# Designing a minibinder for a DUF1844 domain-containing protein

The target, from the Cyanobacteriota/Melainabacteria group: MRNDSDTNIAVPIAQDRLQGLEQELLAAETKYGLQSGEAGLALMALVEFLQTRPGNEERIKRLNERIDEIYEIYKAACEE

The starting binder: MERREAIERLKRQIERLIRLFAEGNVEEAREEIEEQPLELMTDEEVREAFYETMTLIIEDYRGSMSPEQYEELIRVLFELFRRFRERRERRQ

Every structure and binding outcome here comes from computation, not experimental measurement.

## Around target Cys78, Glu48 and Phe49

Q: Binder Arg75, in helix 5, rests against target Cys78. Is the R75K variant expected to keep, gain or lose binding?

A: It is likely to keep it. Lysine touches the same cysteine, and one long, positive side chain seems able to stand in for the other. The starting design remains the current lead.

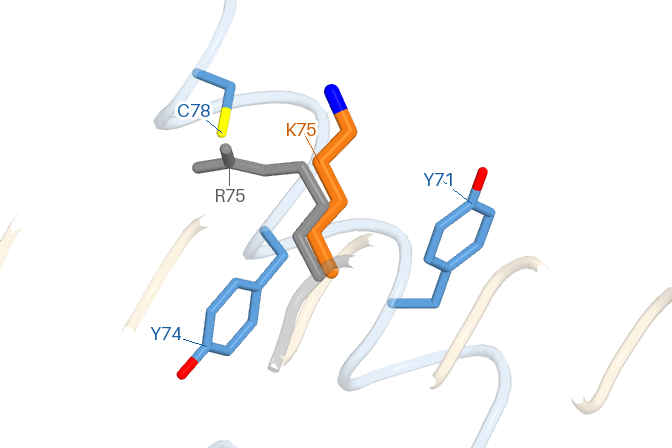
R75K near target Tyr71, Tyr74 and Cys78, with the old side chain gray, the new one orange and target residues blue. Throughout, dashed lines are the polar contacts of just the one model drawn; a bond that most other predictions lack is treated as absent in the text.

Q: Binder Arg47, in helix 4, forms a salt bridge with target Glu48, while binder Glu79, in helix 5, lies against target Tyr71. Is R47K+E79K a poorer binder than the current lead?

A: Yes, it is predicted to be far poorer. No reliable bound arrangement emerges. Shortening one positive side chain or reversing the other residue's charge could be responsible, and this variant cannot separate them.

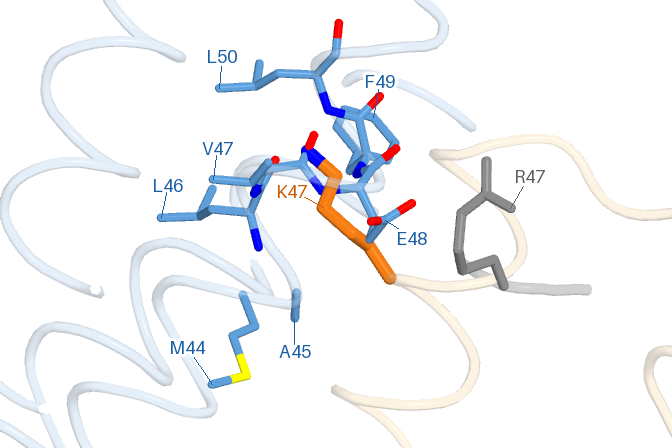
R47K, laid onto the earlier design's pose, near target Met44, Glu48 and Phe49.

Q: Binder Glu48, in helix 4, pairs with target Arg17 and touches target Phe49. What's the binding verdict on E48I?

A: Favorable: stronger predicted binding, making this the current lead. Isoleucine packs against target Glu48 and Phe49, and binder Glu45 takes over the bridge to Arg17. A hydrophobic side chain probably suits the aromatic ring, and it removes a negative charge near the target's glutamate.

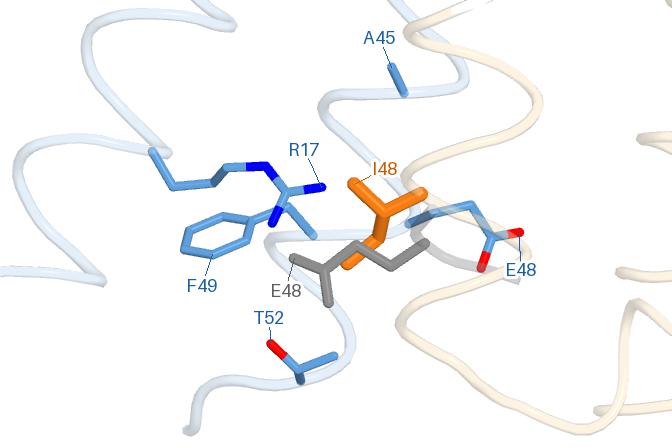
E48I among target Arg17, Ala45, Glu48 and Phe49.

Q: Binder Ala49 in helix 4 only grazes target Arg17, and binder Glu72 in helix 5 grazes target Cys78. Is A49L+E72G bad news for binding?

A: Yes, very bad news in the prediction. Neither new residue holds a contact, and the binder shifts, losing its salt bridges from Glu45 to target Arg17 and from Arg47 to target Glu48. Leucine's bulk or glycine's tendency to loosen a helix may be the cause.

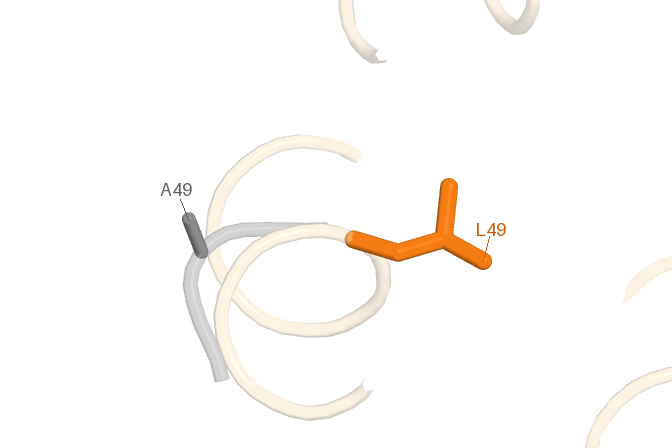
A49L, with the old binder laid onto the new pose and no target residue close enough to draw.

## The binder's arginines and the middle of helix 4

Q: Binder Arg85, in helix 5, hydrogen-bonds to target Asn64 and forms a salt bridge with target Asp68. Tighter or looser binding after R85Q?

A: Looser, as modelled. Glutamine bonds to target Gln51 instead, giving up both former partners. Being shorter and neutral, it probably cannot replace arginine's charge pairing.

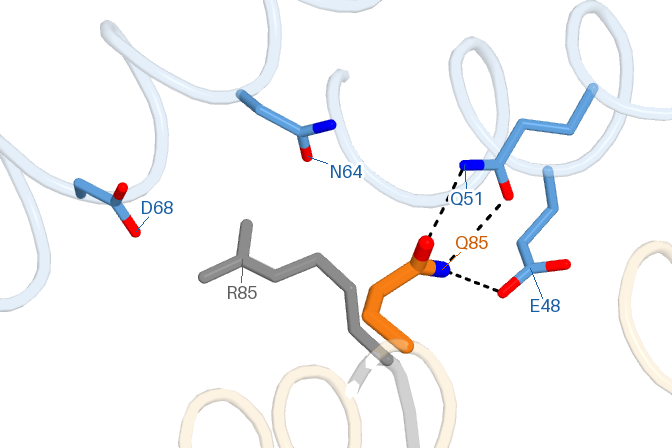
R85Q near target Gln51, Asn64 and Asp68.

Q: Binder Arg47 both packs against and bridges to target Glu48. Does R47K on its own tend to improve or spoil binding?

A: It is predicted to spoil it badly, again leaving no dependable pose. This swap could therefore account for the earlier R47K+E79K result by itself. Since lysine keeps the charge, arginine's reach and its flat, hydrogen-bonding guanidinium tip seem to matter.

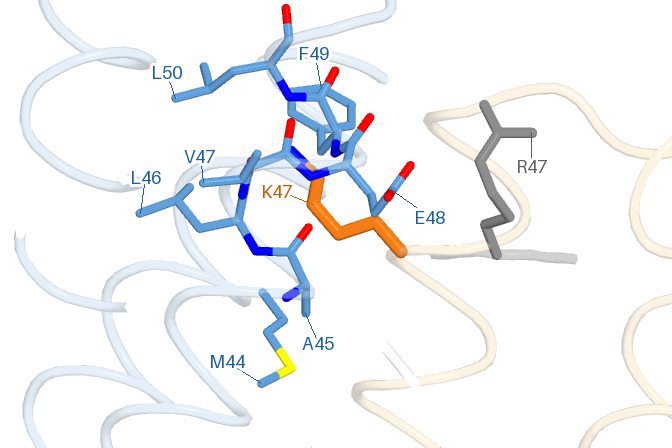
R47K, laid onto the earlier design's pose, beside target Ala45, Glu48 and Phe49.

Q: In binder helix 4, Thr55 hydrogen-bonds to the backbone of target Leu41 and Ala42, and Leu56 touches target Glu24. Should T55Y+L56Q keep, gain or lose binding?

A: It is expected to keep it, so the current lead stands. Tyrosine reaches target Glu24, Ala28 and Glu38, while glutamine hydrogen-bonds to Glu24. These gains may be offset by the lost backbone bonds and by binder Glu52 coming close to the like-charged Glu24.

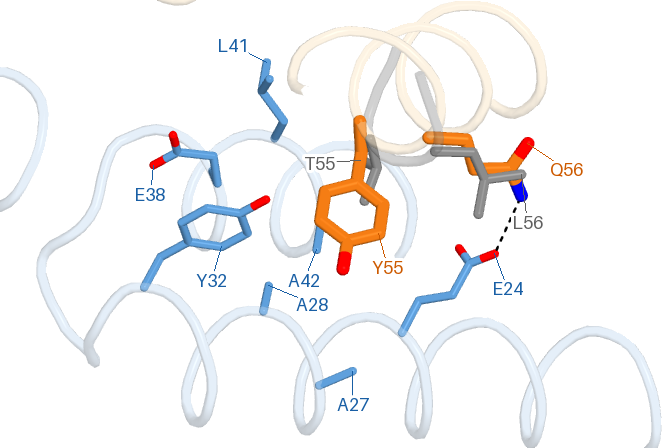
T55Y+L56Q near target Glu24, Ala28, Glu38, Leu41 and Ala42.

Q: Binder Glu79 hydrogen-bonds to target Tyr71, and binder Arg85 holds target Asn64 and Asp68. Is E79N+R85Y a poorer binder than the current lead?

A: Yes, a far poorer one by prediction, with no trustworthy pose. Tyrosine cannot form the bridge to Asp68, which fits the R85Q result, but the asparagine may contribute too.

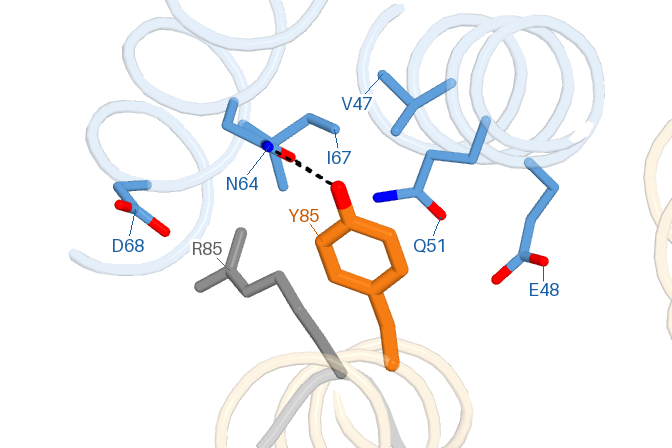
R85Y near target Gln51, Asn64, Ile67 and Asp68.

## The end of helix 5 and the contacts along helix 4

Q: Binder Glu52, in helix 4, bridges to target Arg17 and touches target Leu21. Binder Phe81, in helix 5, packs against target Met44, Val47, Glu48 and Ile67. What's the verdict on E52Q+F81H?

A: Very favorable: much stronger predicted binding, and this becomes the current lead. Glutamine keeps Leu21 and hydrogen-bonds to target Glu24, while histidine keeps Met44 and Ile67. A neutral amide may suit Glu24 better than an acid does, and a smaller polar ring may fit better near target Glu48. Neither swap can be credited separately.

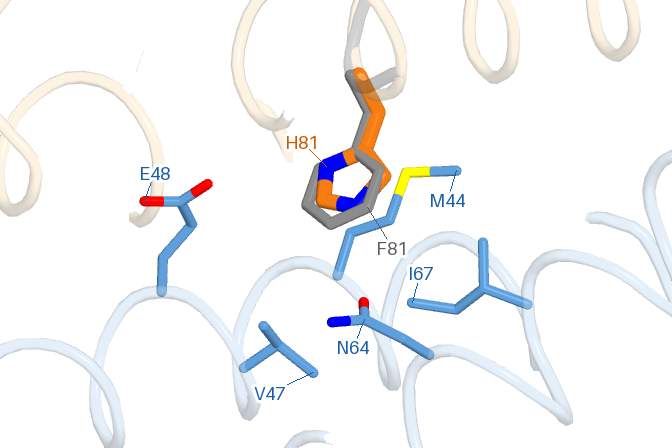
F81H near target Met44, Val47, Glu48 and Ile67.

Q: Binder Arg82, in helix 5, lies against target Tyr71. Is R82Y bad news for binding?

A: Yes, the prediction is for weaker binding. Tyrosine keeps that contact and hydrogen-bonds to target Asp68, but binder Leu77 loses target Leu41 and binder His81 loses target Ile67. The ring may disturb nearby packing, and it removes a positive charge close to an aspartate.

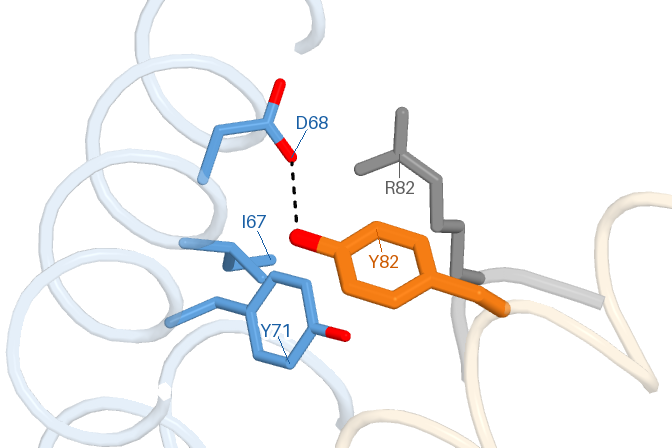
R82Y beside target Ile67, Asp68 and Tyr71.

Q: Binder Thr55 now only brushes target Leu41, and binder Gln69, in helix 5, has no lasting target contact. Tighter or looser after T55Y+Q69N?

A: Much looser, as computed. Tyrosine packs against target Glu24 and Ala28 and bonds to the latter's backbone, asparagine makes no steady contact, and binder Tyr70 loses target Tyr74. The contacts do not explain so large a drop. T55Y was tolerated earlier, but with a different companion swap and a different lead.

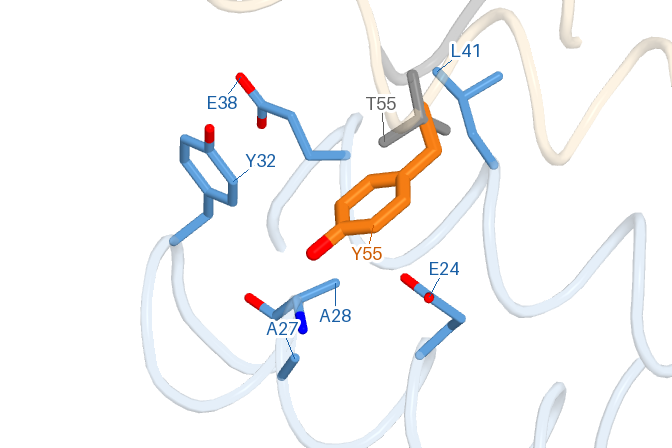
T55Y near target Glu24, Ala28, Tyr32 and Leu41.

Q: Binder Ile18, in helix 1, has no steady hold on the target, while binder Arg88, in helix 5, bridges to target Glu48 and touches target Gln51. Does I18V+R88L improve or spoil binding?

A: It is expected to spoil it. Neither new residue engages the target. The lost salt bridge is the likelier cause, though valine could affect the binder's own packing.

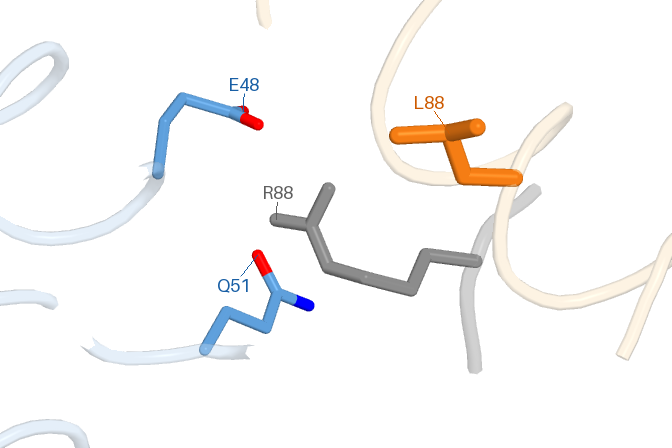
R88L near target Glu48 and Gln51.

Q: Binder Ile48 packs against target Glu48 and Phe49, and binder Arg75 against target Cys78. Is I48V+R75K expected to keep, gain or lose binding?

A: It is likely to lose binding. Valine keeps the same partners, and lysine touches target Lys75 as well as Cys78. Because R75K alone changed little earlier, the smaller valine may be filling its space less well, though the two neighboring lysines could also repel.

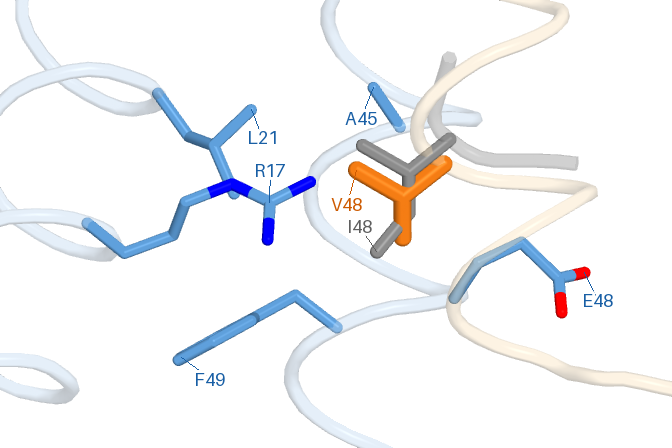
I48V near target Ala45, Glu48 and Phe49.

## Around the target's tyrosines

Q: Binder Ile74, in helix 5, sits against target Gly37 and Tyr74. Is I74H a poorer binder than the current lead?

A: Yes, it is modelled as much poorer. Histidine touches the same residues, but binder Tyr70 loses target Tyr74 and binder Glu79 loses its hydrogen bond to target Tyr71. A flat, polar ring probably fits badly where a branched hydrocarbon lay against glycine.

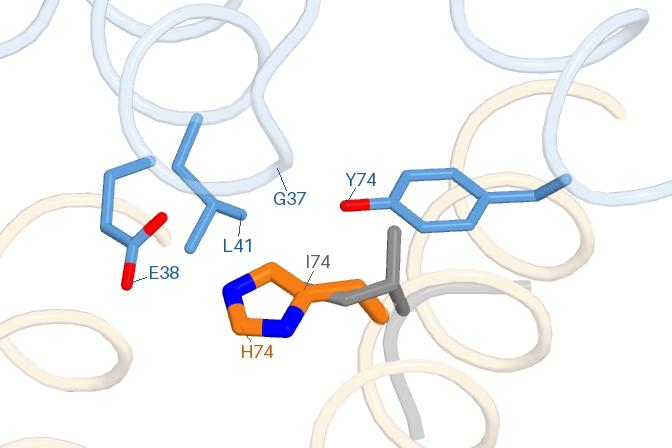
I74H among target Gly37, Glu38, Leu41 and Tyr74.

Q: Binder Glu59, in helix 4, rests on target Tyr32. What's the verdict on E59D?

A: Indifferent: no real change is predicted, and the swap is not kept. Aspartate hydrogen-bonds to Tyr32 and bridges to target Lys31. Those polar links may simply balance the packing offered by the longer glutamate.

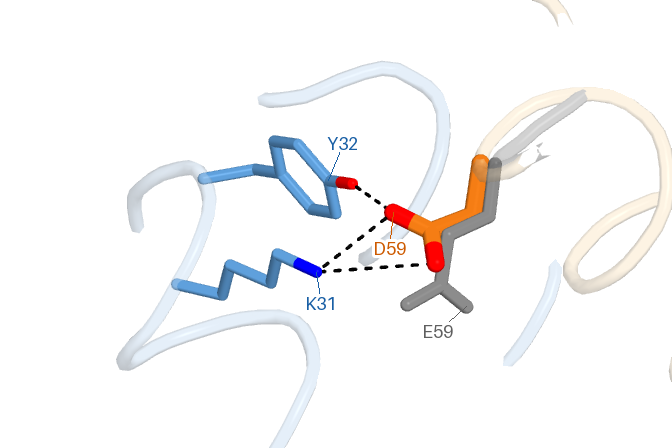
E59D beside target Lys31 and Tyr32.

Q: Binder Phe78, in helix 5, nestles among target Gly40, Met44, Ile67, Ile70 and Tyr71, and binder Glu79 hydrogen-bonds to that tyrosine. Is F78Y+E79Q bad news?

A: Yes, predicted binding weakens. The new tyrosine keeps the packing and bonds to the Gly40 backbone, while glutamine still touches Tyr71 but loses the hydrogen bond. Either that loss or the cost of burying a hydroxyl in a greasy pocket could explain it.

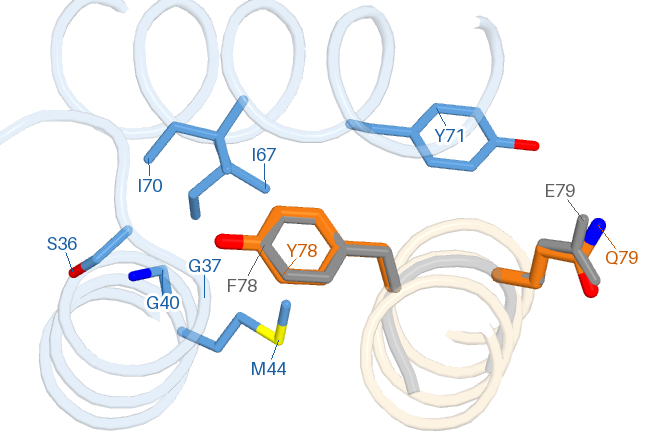
F78Y+E79Q near target Gly40, Met44, Ile67, Ile70 and Tyr71.

Q: Binder Arg75 still leans on target Cys78. Tighter or looser after R75F?

A: Looser, by prediction. Phenylalanine spreads across target Tyr71, Tyr74, Lys75 and Cys78, while binder His81 loses target Ile67. The extra contact evidently does not pay, perhaps because a rigid ring nudges the helix where a flexible side chain can adapt.

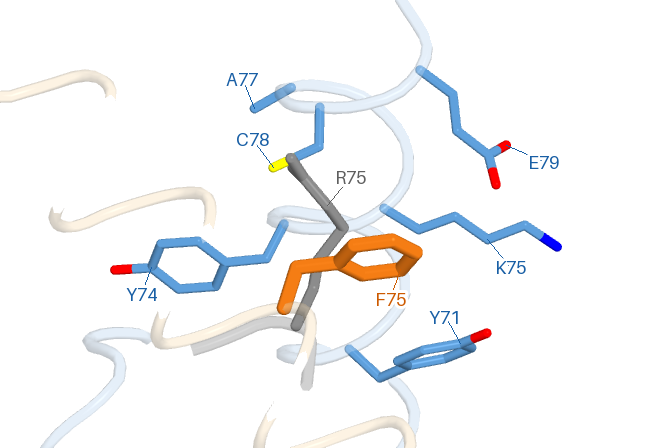
R75F near target Tyr71, Tyr74, Lys75 and Cys78.

Q: Binder Phe78 fills the pocket between target Gly40, Met44, Ile67, Ile70 and Tyr71, and binder His81 touches Met44 and Ile67. Does F78H+H81F improve or spoil binding?

A: It is predicted to spoil it severely, with no convincing pose. Earlier leads docked with Phe81, so polar histidine in the hydrophobic pocket is the stronger suspect, although it is not tested alone.

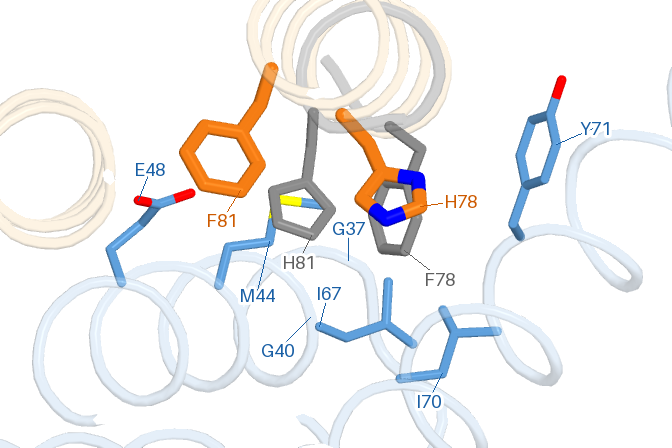
F78H+H81F, laid onto the earlier design's pose, near target Gly40, Met44, Ile67, Ile70 and Tyr71.

Q: Binder Arg75 touches target Cys78, and binder Glu79 packs against and hydrogen-bonds to target Tyr71. Should R75K+E79D keep, gain or lose binding?

A: It is likely to gain binding, and it becomes the current lead. Both residues preserve their contacts, and binder Glu71 picks up target Ala77. The shorter side chains may let the helix settle closer. R75K alone was neutral on the starting design, which hints at aspartate or the combination without settling the matter.

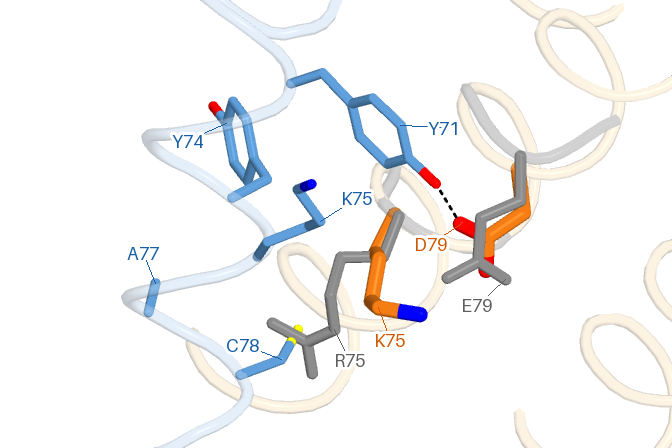
R75K+E79D near target Tyr71, Ala77 and Cys78.

## What this target wants from a binder

The best design carries E48I+E52Q+R75K+E79D+F81H and is predicted to bind far better than the start, with a confidently modelled interface.

Its sequence: MERREAIERLKRQIERLIRLFAEGNVEEAREEIEEQPLELMTDEEVRIAFYQTMTLIIEDYRGSMSPEQYEELIKVLFDLHRRFRERRERRQ

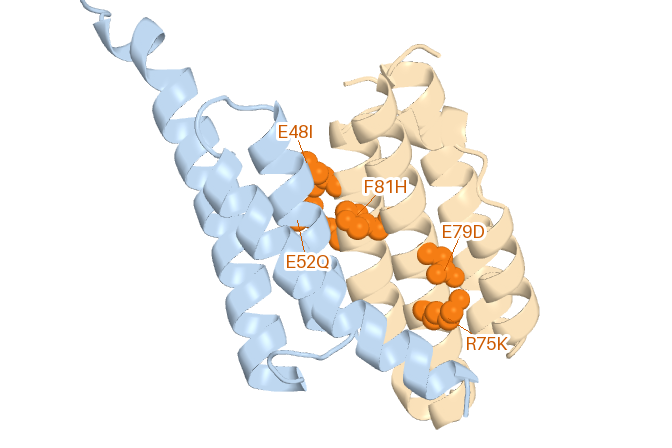
The final complex, with the target pale blue, the binder pale orange and the side chains that differ from the start as orange spheres.

The predictions favor hydrophobic side chains at three binder positions: Ile48 against target Phe49, Ile74 against target Gly37 and Tyr74, and Phe78 in the pocket lined by target Met44, Ile67 and Ile70. Binder Tyr51 and Leu77 add packing on target Met44 and Leu41 respectively, though neither was varied.

Around these, the predictions favor arginines facing the target's acids: binder Arg47 and Arg88 at target Glu48, and binder Arg82 and Arg85 at target Asp68. They also favor an acid at binder position 79 to hydrogen-bond with target Tyr71, and a flexible, positive residue at 75. Binder Gln52 and His81 are supported only as a pair, while position 59 accepts either acid.

The predictions argue against lysine at binder position 47, histidine at 74, rings at 75 or 82, and losing the charge at 85. With less certainty, since these came in paired swaps, they discourage polar rings at 78, valine at 48, leucine at 88 and A49L+E72G. Added contacts alone are a poor guide, as several variants touch more of the target yet are predicted to bind less well.